Q: The target is a TF-B3 domain-containing protein from orchids (Orchidaceae).

Target sequence: MAKASTKRRNRVSTFFKVMLPGFFNELALPPKFTRNLKGKAYTMATIRDPLGRIWNVEIGGRGETLYFGGEGWMNFVKSLDIGLGFFLLFIHKGKSNFHVKVFDLTACEKEYADEEWYGS

Starting nanobody, numbered sequentially: QVQLVESGGGLVQAGGSLRLSCAASGFIENPAMVWWYRQAPGKEREWVAAIFLVLGITWYADSVKGRFTISRDNAKNTVYLQMNSLKPEDTAVYYCNVHSKLSSGKRKQYWGQGTQVTVSA

Every structure and binding effect discussed here is a computed prediction rather than a measurement.

Q: What does M33L in the nanobody's CDR1 do in round one?

A: Predicted affinity decreases, so the starting design stays the parent. The side chain moves from target G85 to L105, and binder R107 loses its backbone hydrogen bond to target D81 and its contact with F86. Unbranched methionine may fit here more easily.

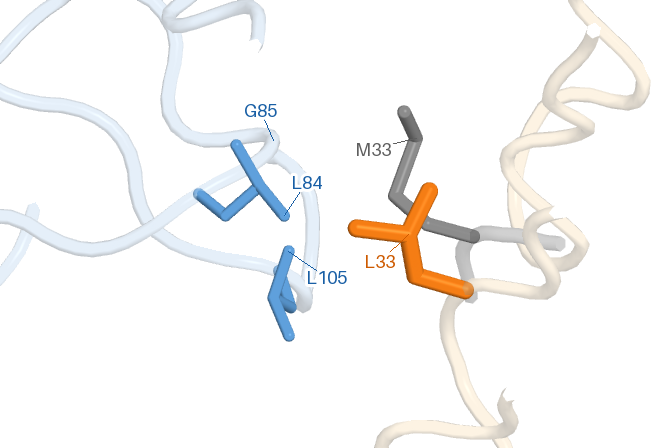
M33L near target L84, G85 and L105, with the old side chain gray, the new one orange and target residues blue. The close-ups each come from a single predicted structure, whose polar contacts are dashed; the text goes by what most predictions agree on, which may be fewer bonds.

Q: And I57M, in CDR2?

A: The modelled interaction gets stronger, making this the new parent. Isoleucine has no lasting contact, whereas the longer methionine reaches target F16 and F87, probably extending the hydrophobic interface.

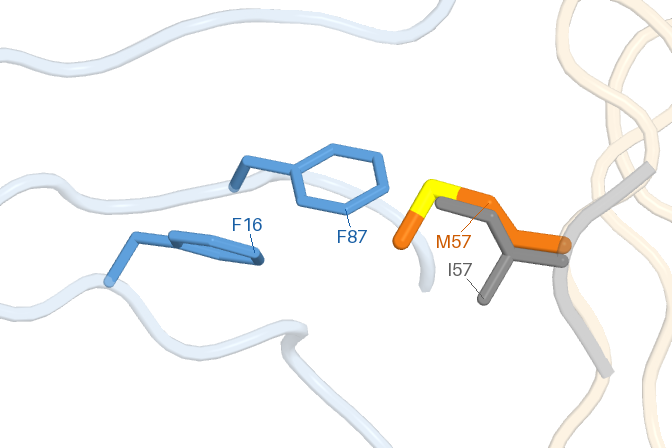
I57M with target F16 and F87.

Q: How does W59Y, also in CDR2, fare?

A: Predicted affinity decreases sharply. Tryptophan spans target V18, L20 and F87, but the smaller tyrosine misses F87. Binder W35, Y37 and H99 lose contacts too, suggesting that the large ring helps seat the whole nanobody.

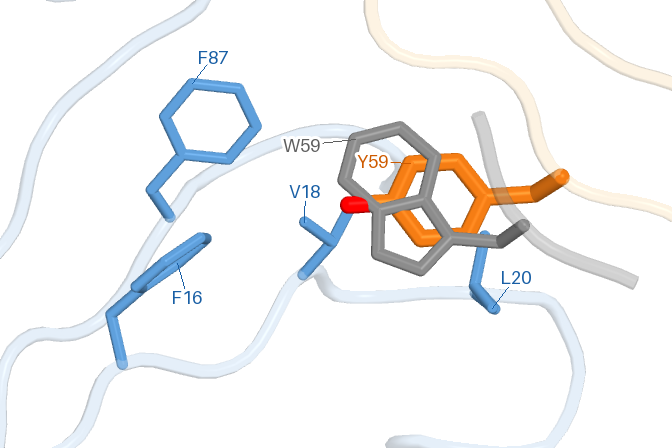
W59Y with target F16, V18, L20 and F87.

Q: What about S100D+R107K in CDR3?

A: The pair is predicted to destabilize the complex. Arginine forms a salt bridge with target D81 and lies against F86 and L105; lysine keeps the charge but none of these contacts. Aspartate also gives up serine's faint contact with target L105, so either swap could contribute.

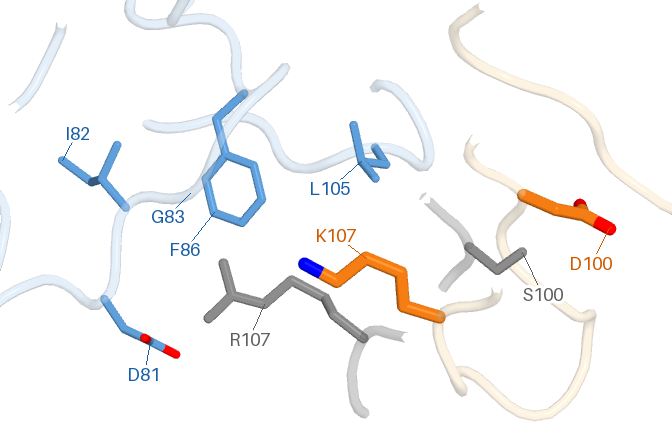
S100D+R107K with target D81, F86 and L105.

Q: What comes of M33L+W35R+S100E?

A: The modelled interaction gets much weaker, and the binder's placement becomes too uncertain to describe new contacts. In the parent, CDR1's W35 covers target L20, P21, L84 and G85. A charge on that nonpolar patch is a plausible cause, though this round cannot separate the swaps.

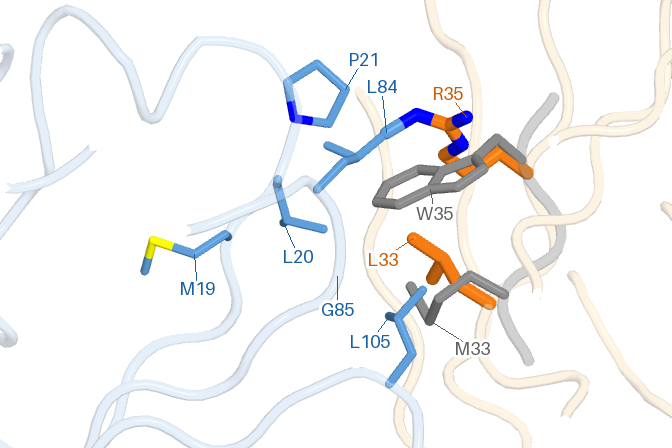
W35R and M33L with target L20, P21, L84, G85 and L105.

Q: And M57F+W59V?

A: Predicted affinity decreases. Phenylalanine keeps target F87 but loses F16, while valine retains only L20 from tryptophan's patch. Binder M33 and F52 find new contacts, which apparently do not compensate.

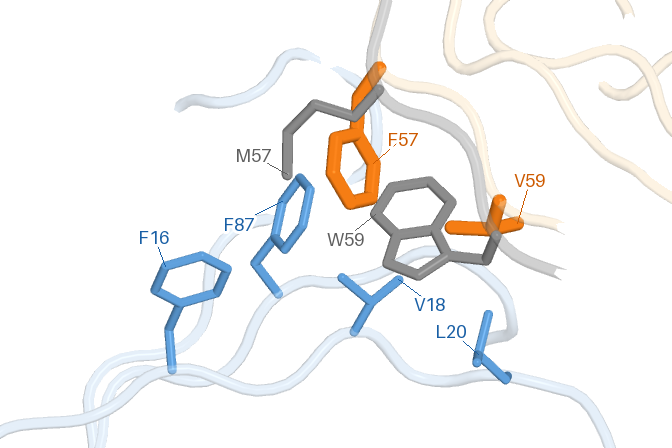
M57F+W59V with target F16, V18, L20 and F87.

Q: What happens with V54I+K101Y, in CDR2 and CDR3?

A: They are predicted to stabilize the complex, and both carry forward. Valine only grazes the target, while isoleucine rests on its T106. Tyrosine gives up lysine's salt bridge to target D104, keeps T106 and adds L105. Better packing may outweigh the lost charge pair, but neither swap can take sole credit.

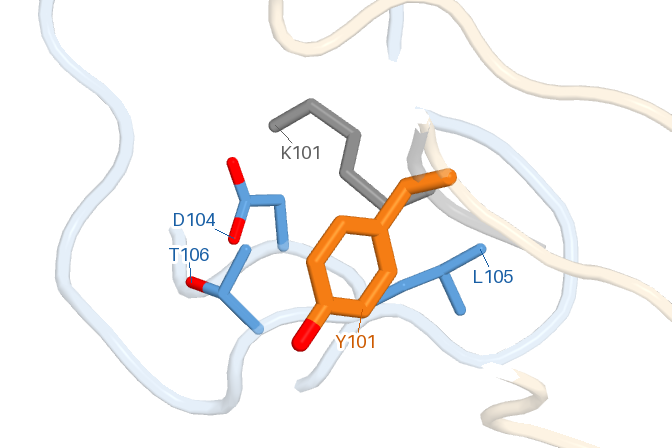
K101Y with target D104, L105 and T106.

Q: How about H99F in CDR3?

A: The modelled interaction gets weaker. Phenylalanine keeps histidine's contact with target L84 and adds L105, but binder R107 loses target F86 and the D81 salt bridge. The added packing may come at that arginine's expense.

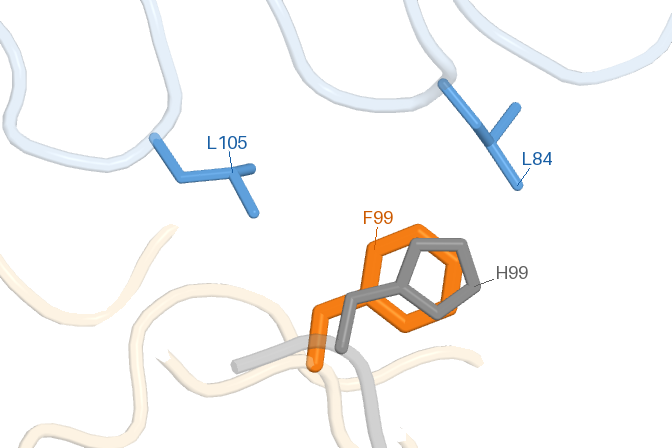
H99F with target L84 and L105.

Q: And H99F+L102G+S104G?

A: Predicted affinity decreases greatly. F99 again touches target L84 and L105, while binder positions 102 and 104 have no regular contact before or after. Binder A32, F52 and I54 all lose contacts, perhaps because the glycines loosen CDR3 and unsettle the adjacent loops.

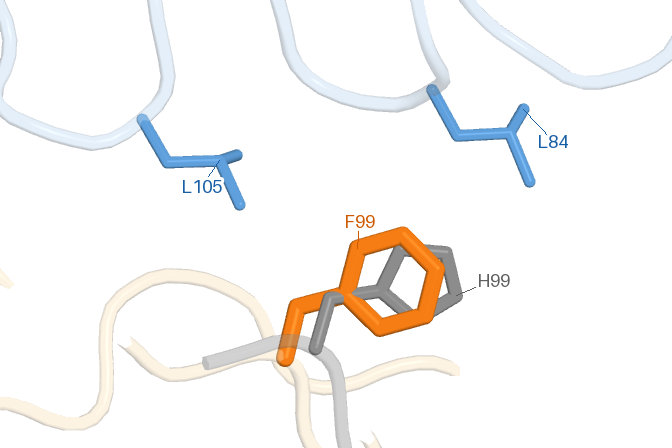
H99F with target L84 and L105.

Q: What does N30H do in CDR1?

A: Predicted affinity is essentially unchanged, and the parent stays. Neither side chain engages the target, although binder I54 slips off target T106.

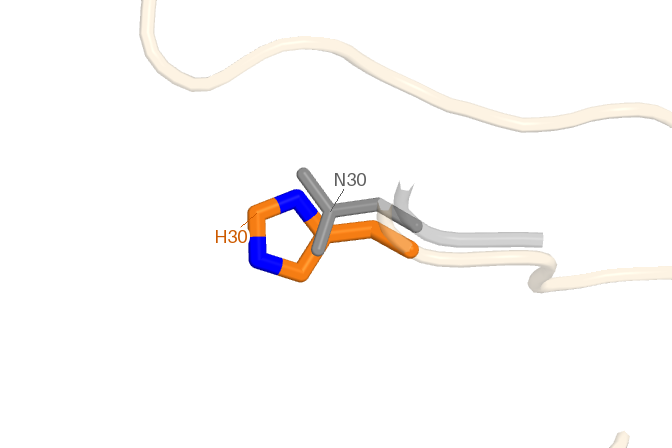
N30H, with no target residue near enough to draw.

Q: What about W59L?

A: It is predicted to destabilize the complex. Leucine merely brushes target V18 and L20 and misses F87, while framework W47 loses target L20. Hydrophobicity alone seems insufficient without tryptophan's breadth.

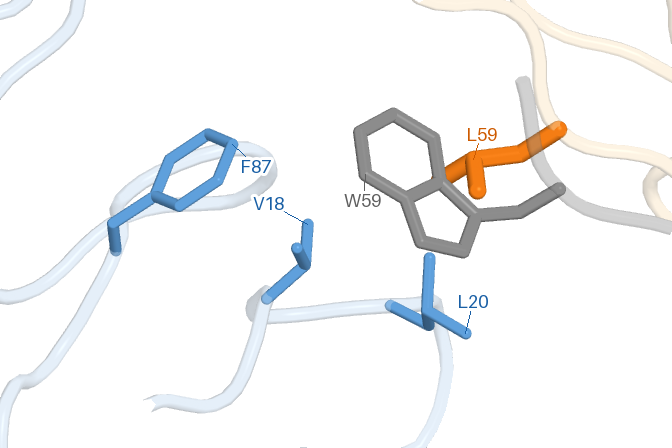
W59L with target V18, L20 and F87.

Q: And V34E in CDR1?

A: The modelled interaction stays about the same, so the swap is not kept. Neither residue holds a target contact, which may explain why the charge is tolerated. Binder F52 and I54 lose contacts without evident cost.

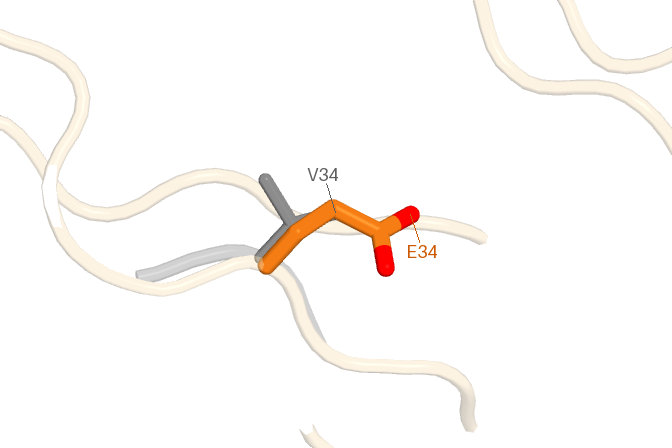
V34E, with no target residue near enough to draw.

Q: What does F52N+H99F give?

A: Predicted affinity holds about level, leaving the parent in place. CDR2's F52 lies against target F87 and A107, whereas asparagine hardly reaches F87. Binder L55 and I54 take over those contacts, while R107 again loses its salt bridge. Since H99F alone lowers predicted affinity, F52N may be offsetting it.

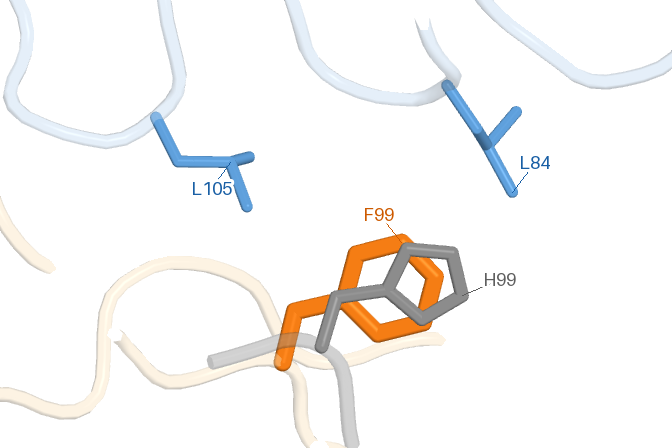
H99F with target L84 and L105.

Q: And M33I+F52R+Y101D?

A: This set is predicted to destabilize the complex severely. Isoleucine keeps target G85, and arginine keeps F87 while hydrogen bonding to the backbone of G85, D104 and L105. Aspartate, however, loses tyrosine's contact with target L105. Burying new charges may cost more than the hydrogen bonds return, though individual effects are unresolved.

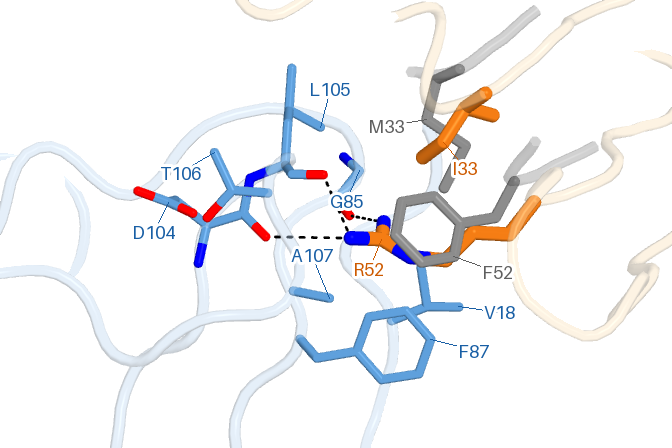
F52R and M33I with target G85, F87, D104, L105 and A107.

Q: How does F52Y fare?

A: There is little change in predicted affinity, and it is not adopted. Tyrosine keeps target F87 and A107 and adds hydrogen bonds to the backbone of L105 and A107. Those bonds may only repay the cost of shedding water, and binder A32 also loses target L105.

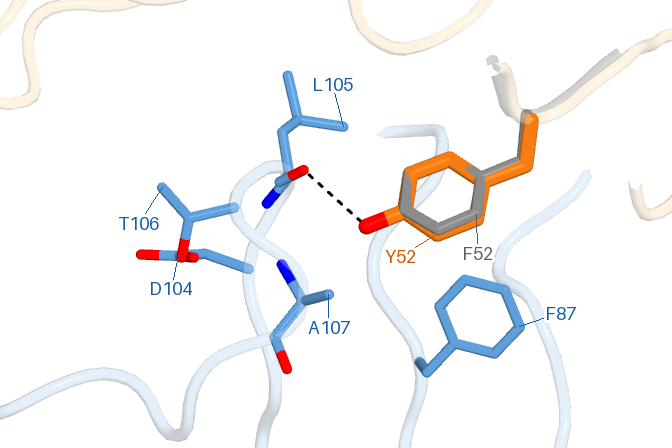
F52Y with target F87, L105 and A107.

Q: What about N30H+F52N+K106G?

A: Predicted affinity increases, and this becomes the parent. Binder positions 30 and 106 make no steady contact before or after. Asparagine largely vacates phenylalanine's place, and binder L55 settles on target F87 and A107, with I54 also reaching A107. That repacking may help, but it also appears with F52N+H99F, and the effect of K106G is not isolated.

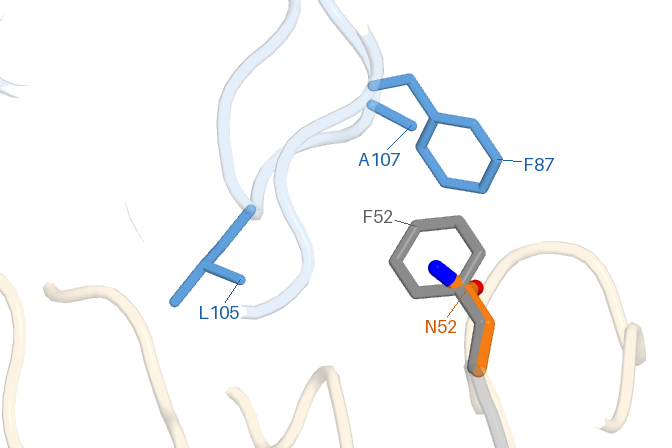
F52N with target F87, L105 and A107.

Q: And A32T+L55Y+R107K?

A: The modelled interaction gets weaker. Threonine loosens alanine's contact with target L105, and tyrosine keeps A107 but loses F87. Lysine forfeits arginine's salt bridge and hydrogen bond to target D81 and only skims F86 and L105. Any of these losses could matter.

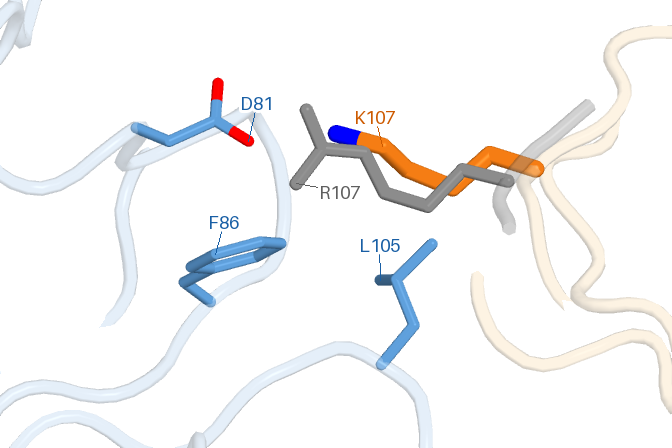
R107K with target D81, F86 and L105.

Q: What does Y101L do?

A: Predicted affinity decreases steeply. Leucine touches target L105 and T106 just as tyrosine does, so the contacts do not explain the drop.

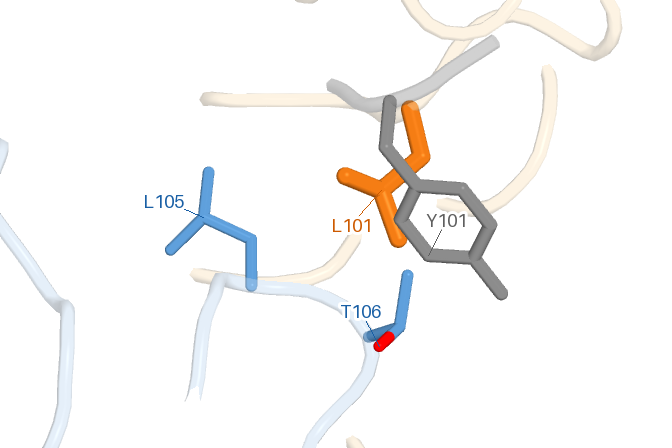
Y101L with target L105 and T106.

Q: Which design comes out best overall?

A: The one carrying N30H+F52N+V54I+I57M+K101Y+K106G. Its modelled interaction is much stronger than the starting design's, and its interface is predicted with confidence.

Final sequence: QVQLVESGGGLVQAGGSLRLSCAASGFIEHPAMVWWYRQAPGKEREWVAAINLILGMTWYADSVKGRFTISRDNAKNTVYLQMNSLKPEDTAVYYCNVHSYLSSGGRKQYWGQGTQVTVSA

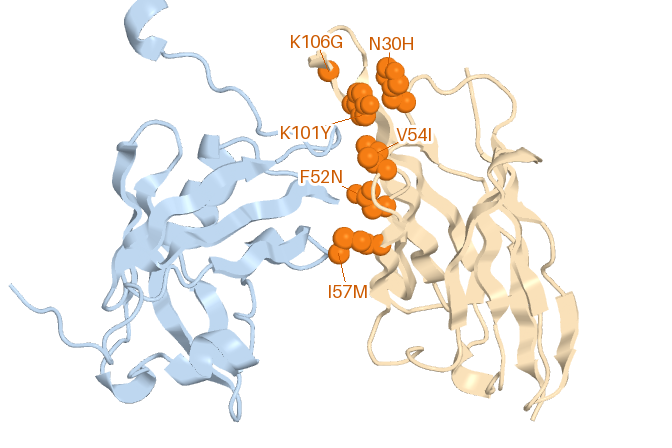
The final complex, with the target pale blue, the binder pale orange and side chains that differ from the start as orange spheres.

Q: So what does this target want from a binder?

A: The predictions favor broad nonpolar coverage of its strands and neighboring loops. Binder W59 spans target V18, L20 and F87, and every smaller replacement tried lowers predicted affinity. Binder W35, with framework Y37 and W47, supplies aromatic cover around target L20, P21 and L84. Flexible methionines suit position 33, against target G85, and position 57, against F16 and F87.

Along the target's L105 to A107 loop, the favored design places a small A32, aliphatic I54 and L55, and aromatic Y101. Binder position 52 tolerates tyrosine or asparagine, the latter apparently leaving its neighbors room to pack. The main polar anchor is binder R107, which pairs with target D81 and lies against F86 and L105, with histidine at 99 preferred over phenylalanine nearby.

The predictions argue against shrinking W59 or putting leucine at 33 or 101. From combined swaps only, they also discourage lysine at 107, glycines at 102 and 104, and new charges at 35, 52 or 101. Extra hydrogen bonds alone bring no clear predicted gain.